The target is a quercetin dioxygenase-like cupin family protein from Pseudomonadota: MDSNETRSRGDSPRTTDSSRPAGADCVLAHATPQTAPEVAGRREFFRYRDLLVAQATGGRLRAQVMSASRGMSQPTGWHYHVCEAQFVYGLKGWVDLEFEDGRRVRLQAGESLLIPGGMKHNEIATSEEFELLEVTLPGEMGTVPCEKPAQLG

The starting design is a 92-residue minibinder: GLSEAAKKLANEVAEILKKNEYTAKVKDKIWDIHAKESRAVGKTSDDAAAMKIRKNKDGALVIQIDLVDKKTLKVKQRVKVIYKDGKVTIEE

Modelled complex:
Amino acid sequence: MDSNETRSRGDSPRTTDSSRPAGADCVLAHATPQTAPEVAGRREFFRYRDLLVAQATGGRLRAQVMSASRGMSQPTGWHYHVCEAQFVYGLKGWVDLEFEDGRRVRLQAGESLLIPGGMKHNEIATSEEFELLEVTLPGEMGTVPCEKPAQLG
Amino acid sequence: GLSEAAKKLANEVAEILKKNEYTAKVKDKIWDIHAKESRAVGKTSDDAAAMKIRKNKDGALVIQIDLVDKKTLKVKQRVKVIYKDGKVTIEE
Repeated sequence: MDSNETRSRGDSPRTTDSSRPAGADCVLAHATPQTAPEVAGRREFFRYRDLLVAQATGGRLRAQVMSASRGMSQPTGWHYHVCEAQFVYGLKGWVDLEFEDGRRVRLQAGESLLIPGGMKHNEIATSEEFELLEVTLPGEMGTVPCEKPAQLG
Repeated sequence: GLSEAAKKLANEVAEILKKNEYTAKVKDKIWDIHAKESRAVGKTSDDAAAMKIRKNKDGALVIQIDLVDKKTLKVKQRVKVIYKDGKVTIEE
């Protein structure tokens, strides 16, 4: 099995690419669990750890780790996000989601979802211990709560 | 100019912050007000009100309210409520 080689090697390419703007367009960022602040989210059962990507990209991306240590006390409620896309990757445990088209997904560790902006969804439950990586494009993402889609009864 | 819906929500949030320190309880109240007003907007228009709460690099709390087109998700109007050191301002 080949190693999963990525551009995540820490050093930037040495080439001077004239198509890339100079300055603070993107900079190196390194977040660790010890130095990255963890804050409460909108719902009390989720906590969020910012990975410094929004700052490093001038807001083009945001990345954070979402976690729970006692599961969910209730569903998050139906909502959608104002963004182009939200990408999530499971790190620990699982989360159950339902979507406006009737699809239900259990996202487990090692699995991913791309959720388009504007797609109504609802997080129903997690395992007691749960983590995922969340990346949003762009990094500034508004939330719109909504009612359960009528077609789902 | 500002739509009535986005400005109304911004004014409600500003009034809460003028009278209260920003605590977890006040944050919950702000989200509750947002949920109520977002439902009202969605029932009477093709718009939706999105909200995001963040801190800027000066340590000010910024509550951003976007009026968006439901179908395209394009932002039609943006209002910010800015809270720092007990002072509240609203900017477009």

The site centres on target residues Glu140 to Pro145. The binder's first strand runs along this stretch, with Met51 hydrogen-bonded backbone to backbone with target Thr143, Ala48 against target Val144, Ala50 against target Gly142 and Lys52 near target Arg62. From the second strand, Gln64 hydrogen-bonds to target Glu140 and Val68 meets target Val82. The second helix covers target Gly41, Arg42 and Pro145, and a loop reaches target Gly117 and Gly118.

All structures and binding changes here are computed predictions, not measurements. Each design is made from the current lead, initially the starting design, and compared with it. Residues belong to the binder unless marked as the target's.

Under L73Q, the interface with the target is predicted to become much weaker. Leu73 sits in a loop and rests on target Gly117 and Gly118, whereas the glutamine variant has no reliable bound pose. Glycines leave their backbone open to a neighbouring side chain, and a nonpolar leucine probably covers that surface better than an amide that needs hydrogen-bond partners.

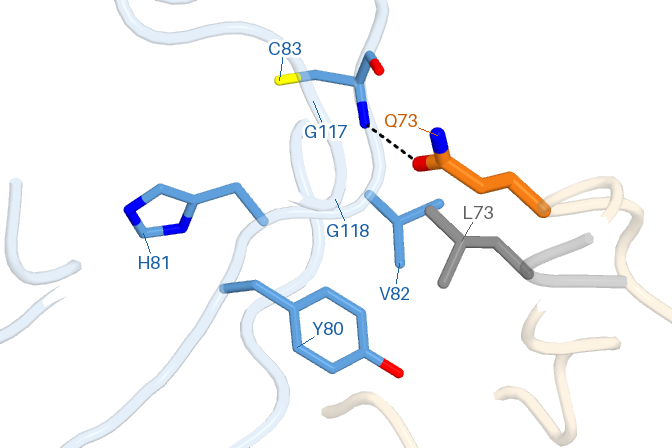
L73Q beside target Tyr80, Val82, Gly117 and Gly118, with the old side chain in gray, the new one in orange and target residues in blue. In every panel, a dashed line is a polar contact in that particular model; only those that persist from model to model count as bonds in the text.

A48Q/A50Q is a large predicted loss for binding. The two first-strand alanines lie against target Val144 and Gly142, and with glutamines in their place the binder cannot be positioned with confidence. Longer side chains may hold the strand too far from the target for the backbones to pair, though this design does not separate the two edits.

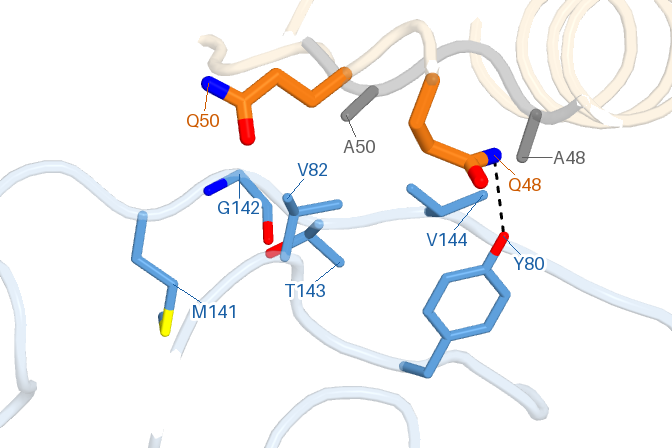
A48Q and A50Q with target Tyr80, Val82 and Met141 to Val144.

With R39E/L73V, the modelled association with the target seems to deteriorate. Arg39, on the second helix, only grazes target Glu147, while Leu73 covers the target's glycine pair. The variant's pose is uncertain. Glutamate could be repelled by target Glu147, and valine may be too short to replace leucine, so either edit could be responsible.

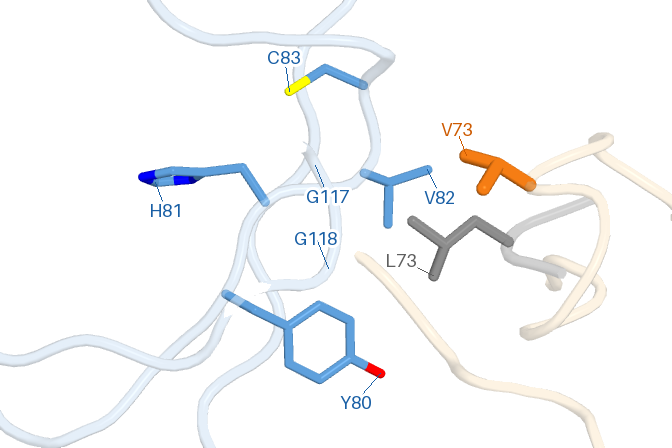
L73V with target Tyr80 to Cys83, Gly117 and Gly118.

Under V26Q, the interface is expected to be neither stronger nor weaker. Position 26 is on the second helix, but neither valine nor glutamine keeps up a contact with the target, which probably explains why the change in polarity matters so little. The edit is not carried forward.

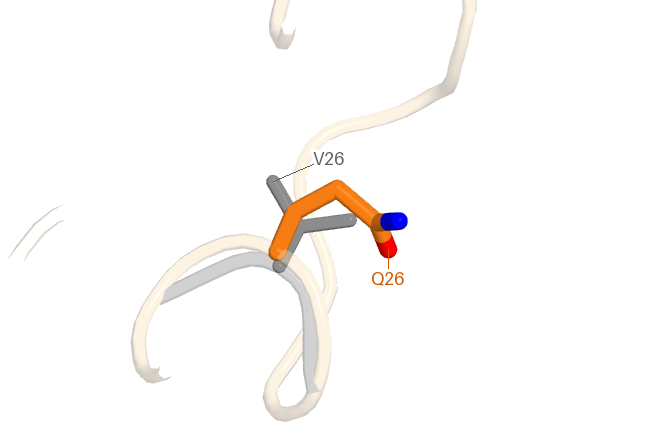
V26Q, with the old binder laid onto the new pose and no target residue close enough to draw.

R39H/L73E is computed to be a heavy loss for binding. It replaces both the arginine that brushes target Glu147 and the leucine on target Gly117 and Gly118, and no dependable pose remains. Burying a carboxylate against backbone is likely to be costly, in keeping with L73Q, but a contribution from His39 cannot be excluded.

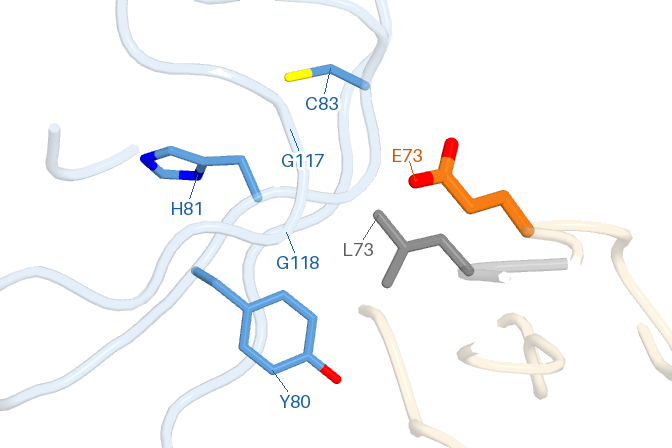
L73E with target Tyr80, His81, Cys83, Gly117 and Gly118.

With A50H, the predicted association deteriorates sharply. The methyl group of Ala50 fits against target Gly142, right beside the backbone pairing, and the histidine variant finds no convincing placement. This single edit suggests that the space is too tight for a ring. The starting design is still the current lead.

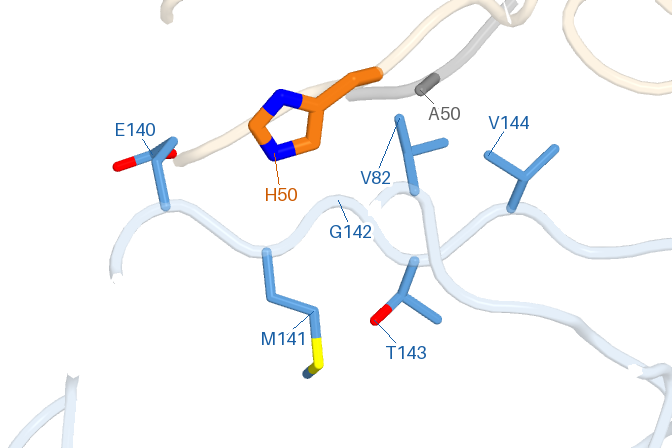
A50H with target Val82 and Glu140 to Val144.

Under K52D, the interface is predicted to become much stronger. Lys52, on the first strand, holds a positive charge close to target Arg62. Asp52 instead forms a salt bridge with that arginine, hydrogen-bonds to the backbone of target Met141 and packs against the same residue. Elsewhere, His34 gains a hydrogen bond to the backbone of target Thr143. Turning repulsion into attraction is the likeliest reason for the gain, and this design becomes the current lead.

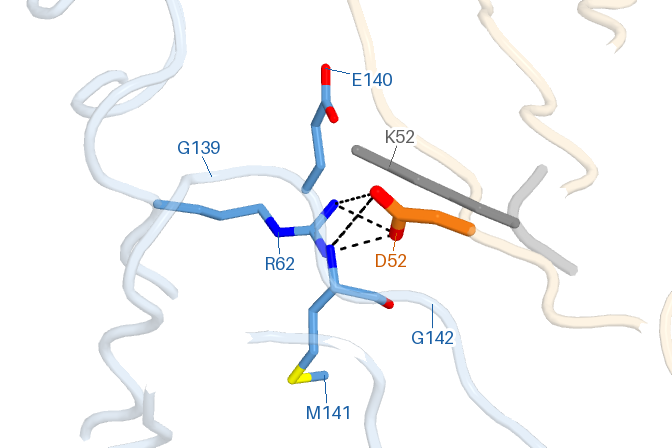
K52D with target Arg62 and Gly139 to Gly142.

D52H is a predicted loss for binding. Histidine still hydrogen-bonds to target Arg62 and lies against target Glu140 and Met141, but the salt bridge and the bond to the target Met141 backbone are gone, as is the bond from His34 to target Thr143. A largely neutral ring appears to be a poorer partner for arginine than a carboxylate. Asp52 stays.

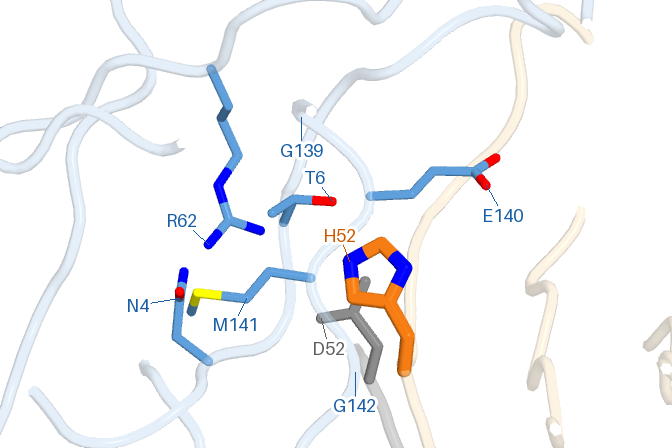
D52H with target Arg62, Glu140 and Met141 among the surrounding residues.

With H34L, the modelled association seems to hold. His34, on the second helix, touches target Pro145 and hydrogen-bonds to the backbone of target Thr143, while leucine makes no lasting contact. Those interactions apparently add little overall, perhaps because a hydrogen bond to the target only replaces one to water. The current lead keeps His34.

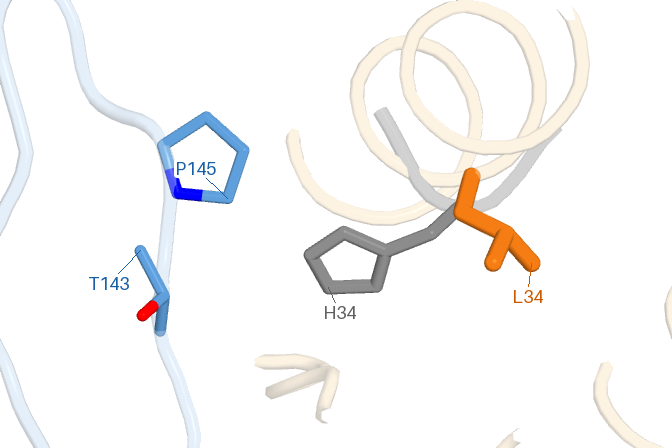
H34L with target Thr143 and Pro145.

Under R54S/V68Y, the computed interface becomes much weaker. Arg54, on the first strand, packs against target Glu140 and forms a salt bridge with it, and serine does neither. Val68 touches target Val82, while the larger tyrosine also reaches target Val144 and Tyr80, hydrogen-bonding to the latter. The binder shifts, bringing Trp31 onto target Pro145 and Arg39 onto target Glu147. However, Asp52 loses its salt bridge to target Arg62, Ala48 leaves target Val144 and His34 loses its bond to target Thr143. The tyrosine may win its contacts by displacing more useful ones, although the missing arginine could matter as well.

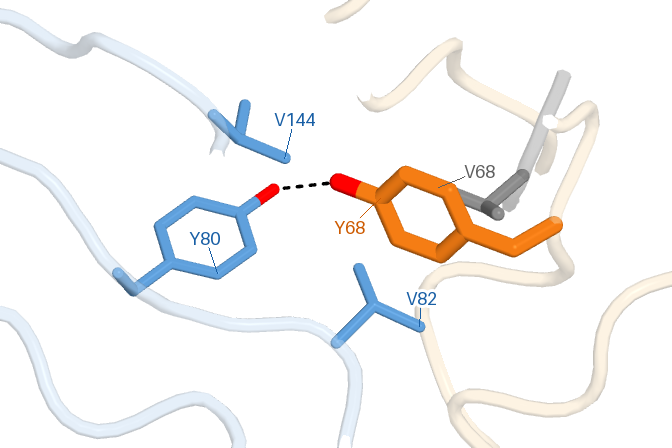
V68Y with target Tyr80, Val82 and Val144.

S38A/R54E is expected to be a loss for binding. On the second helix, alanine rests on target Pro145 as Ser38 does. Glu54 gives up the arginine's salt bridge with target Glu140 and pairs with target Arg9 instead. The contacts point to the charge reversal, with the new pair seemingly a poor substitute, but neither edit is tested alone.

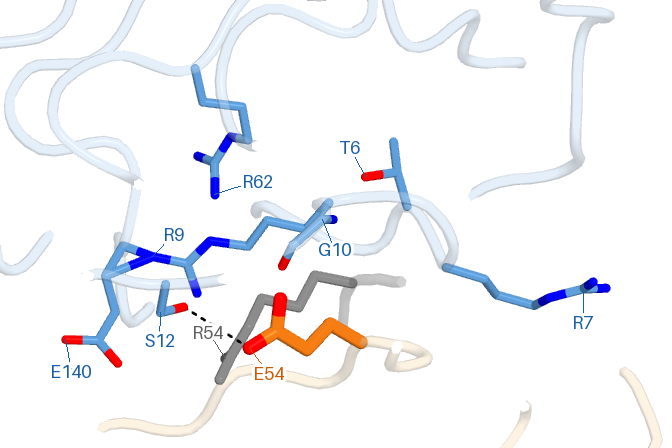
R54E with target Arg9, Arg62 and Glu140 among the surrounding residues.

With Y22S/R78Y, the predicted association seems about unchanged. Loop position 22 has no stable contact with either side chain. On the third strand, Arg78 forms a salt bridge with target Glu140 that tyrosine does not replace. The pose moves, so that Arg39 meets target Glu147 and His34 loses its bond to target Thr143. Arg78 may be dispensable because Arg54 is also available to target Glu140. Neither edit is kept.

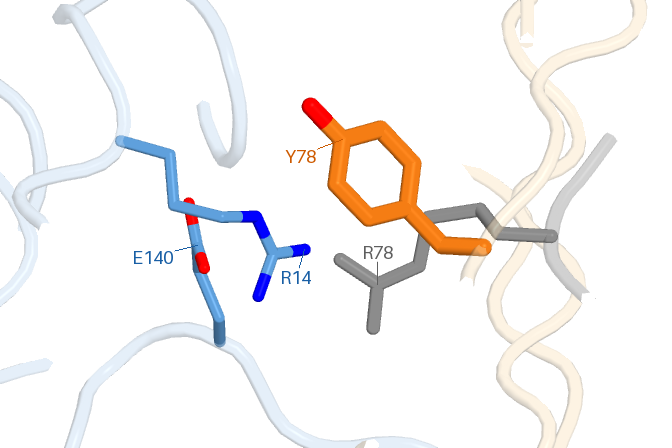
R78Y with target Arg14 and Glu140.

Under H34D/V68G, the interface is predicted to become far weaker. In the current lead, His34 contacts target Thr143 and Pro145 and Val68 covers target Val82, but the variant cannot be placed reliably. Glycine removes a nonpolar side chain and tends to destabilise strands. The tolerance of H34L makes V68G the stronger suspect, though a negative charge at position 34 may carry its own cost.

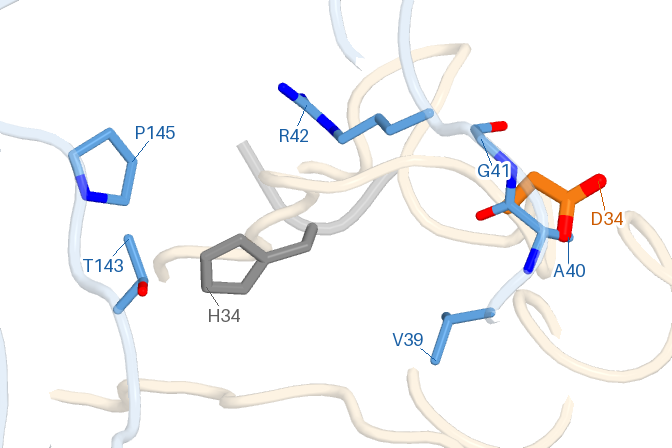
H34D, with the variant laid onto the earlier design's pose, beside target Val39 to Arg42, Thr143 and Pro145.

A48L is a large loss for modelled binding. Leucine keeps the alanine's contact with target Val144 and adds one with target Tyr80, while His34 loses its bond to target Thr143. These contacts do not explain so large a drop, since H34L gives up that bond harmlessly. Crowding beside the paired strand is one possibility, and would also fit A48Q/A50Q.

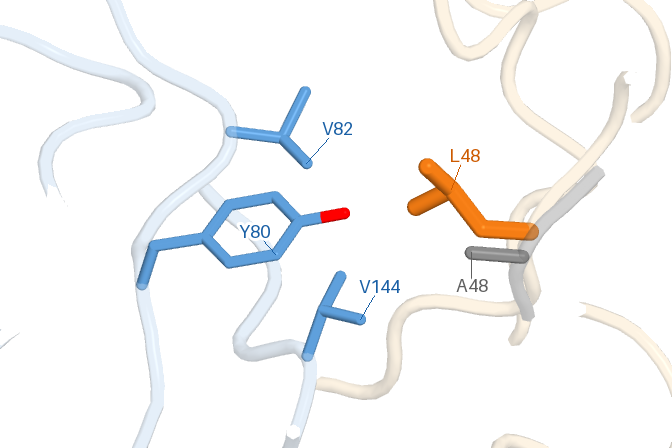
A48L with target Tyr80, Val82 and Val144.

With K27E/A50L, the computed association deteriorates severely. In the current lead, Lys27 on the second helix hydrogen-bonds to the backbone of target Ala40, and Ala50 sits on target Gly142. No trustworthy pose emerges for the variant. Leucine may overfill position 50, as glutamine and histidine appear to, but the effect of Glu27 cannot be separated from it.

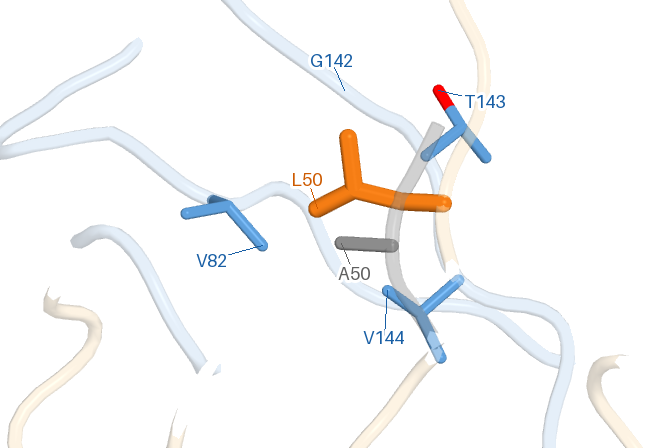
A50L with target Val82, Gly142, Thr143 and Val144.

Under V68R, the interface is expected to become much weaker. Val68 makes a compact nonpolar contact with target Val82, and with arginine the binder has no well-defined position on the target. A long, charged side chain probably suits neither the space nor the hydrophobic partner. The tyrosine and glycine designs are also consistent with a preference for something valine-sized.

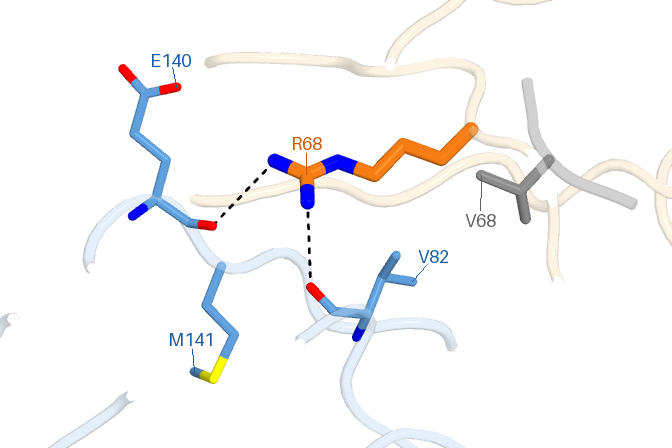
V68R with target Val82, Glu140 and Met141.

A49W/K57L is predicted to be binding-neutral. Ala49 only skims target Thr143 and Val144, and tryptophan does little more, extending that light touch to target Pro145. In a loop, Leu57 settles against target Gln55, which lysine hardly reaches, without evident benefit. Side chains alternate between the faces of a strand, so position 49 probably points away from the tight space that positions 48 and 50 occupy. The current lead still carries only K52D.

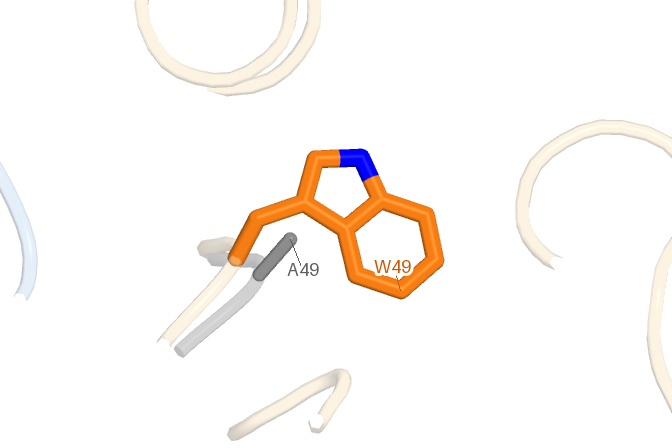
A49W, with no target residue close enough to draw.

With K27S/S38Q, the modelled association seems to improve. Both edits lie on the second helix. Ser27 hydrogen-bonds to the backbone of target Gly41, where lysine bonds to that of target Ala40, and Gln38 keeps the contact with target Pro145. Elsewhere, Asp28 gains a salt bridge with target Arg43, Lys43 gains one with target Glu147 and Arg39 packs against that same glutamate, while His34 loses its bond to target Thr143. The pair may let the helix settle so that existing charges find partners, but neither edit can be credited alone. This design becomes the current lead.

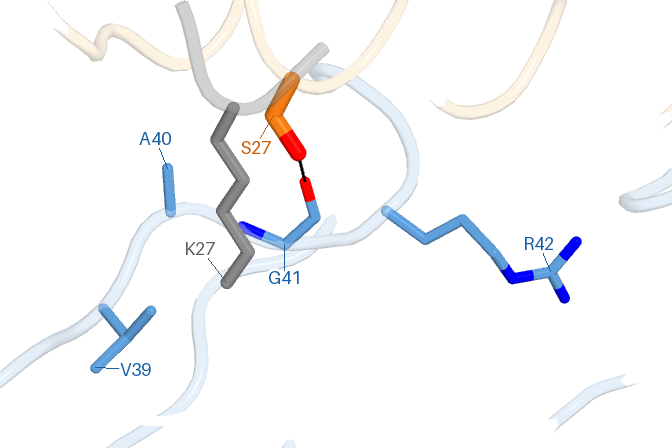
K27S with target Val39, Ala40, Gly41 and Arg42.

The best design overall is K27S/S38Q/K52D, which has a confidently modelled interface and is predicted to bind far better than the start: GLSEAAKKLANEVAEILKKNEYTAKVSDKIWDIHAKEQRAVGKTSDDAAAMDIRKNKDGALVIQIDLVDKKTLKVKQRVKVIYKDGKVTIEE

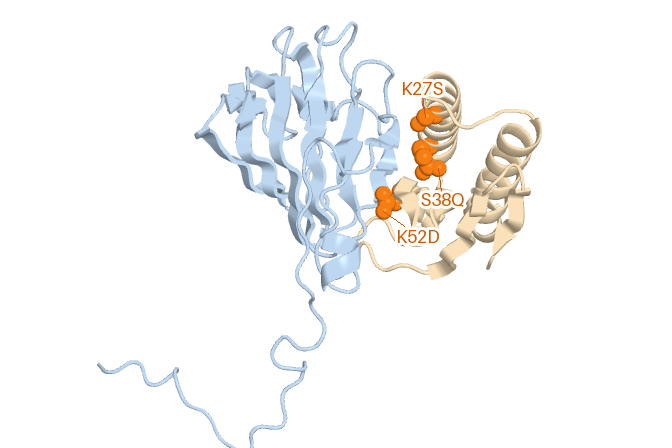
The whole final complex, with the target in pale blue, the binder in pale orange and the side chains changed by K27S/S38Q/K52D as orange spheres.

The predictions favor a binder that lays a strand closely along target Glu140 to Pro145, with the Met51 backbone paired to target Thr143 and small side chains, here alanines, at positions 48 and 50. The clearest charge preference is for aspartate at position 52, facing target Arg62. Arginine at position 54 also appears useful opposite target Glu140, which Gln64 and the more dispensable Arg78 engage as well. Position 68 is best served by a compact nonpolar residue against target Val82. Leucine is favored over every replacement tried at position 73, although its contact with the target's glycine pair is not among those seen in the final complex.

On the second helix, the predictions favor Ser27 and Gln38 together. In that arrangement Trp31 lies on target Arg42 and Thr143, positions 34, 35 and 38 surround target Pro145, and Asp28 and the loop residue Lys43 pair with target Arg43 and Glu147 respectively. The changes tried at positions 22, 26, 49 and 57 make little predicted difference. The things to avoid are bulk at 48 or 50, a positive charge at 52, a long charged residue at 68 and a polar one at 73. Paired edits also argue, less firmly, against removing Arg54 or putting glycine or tyrosine at 68.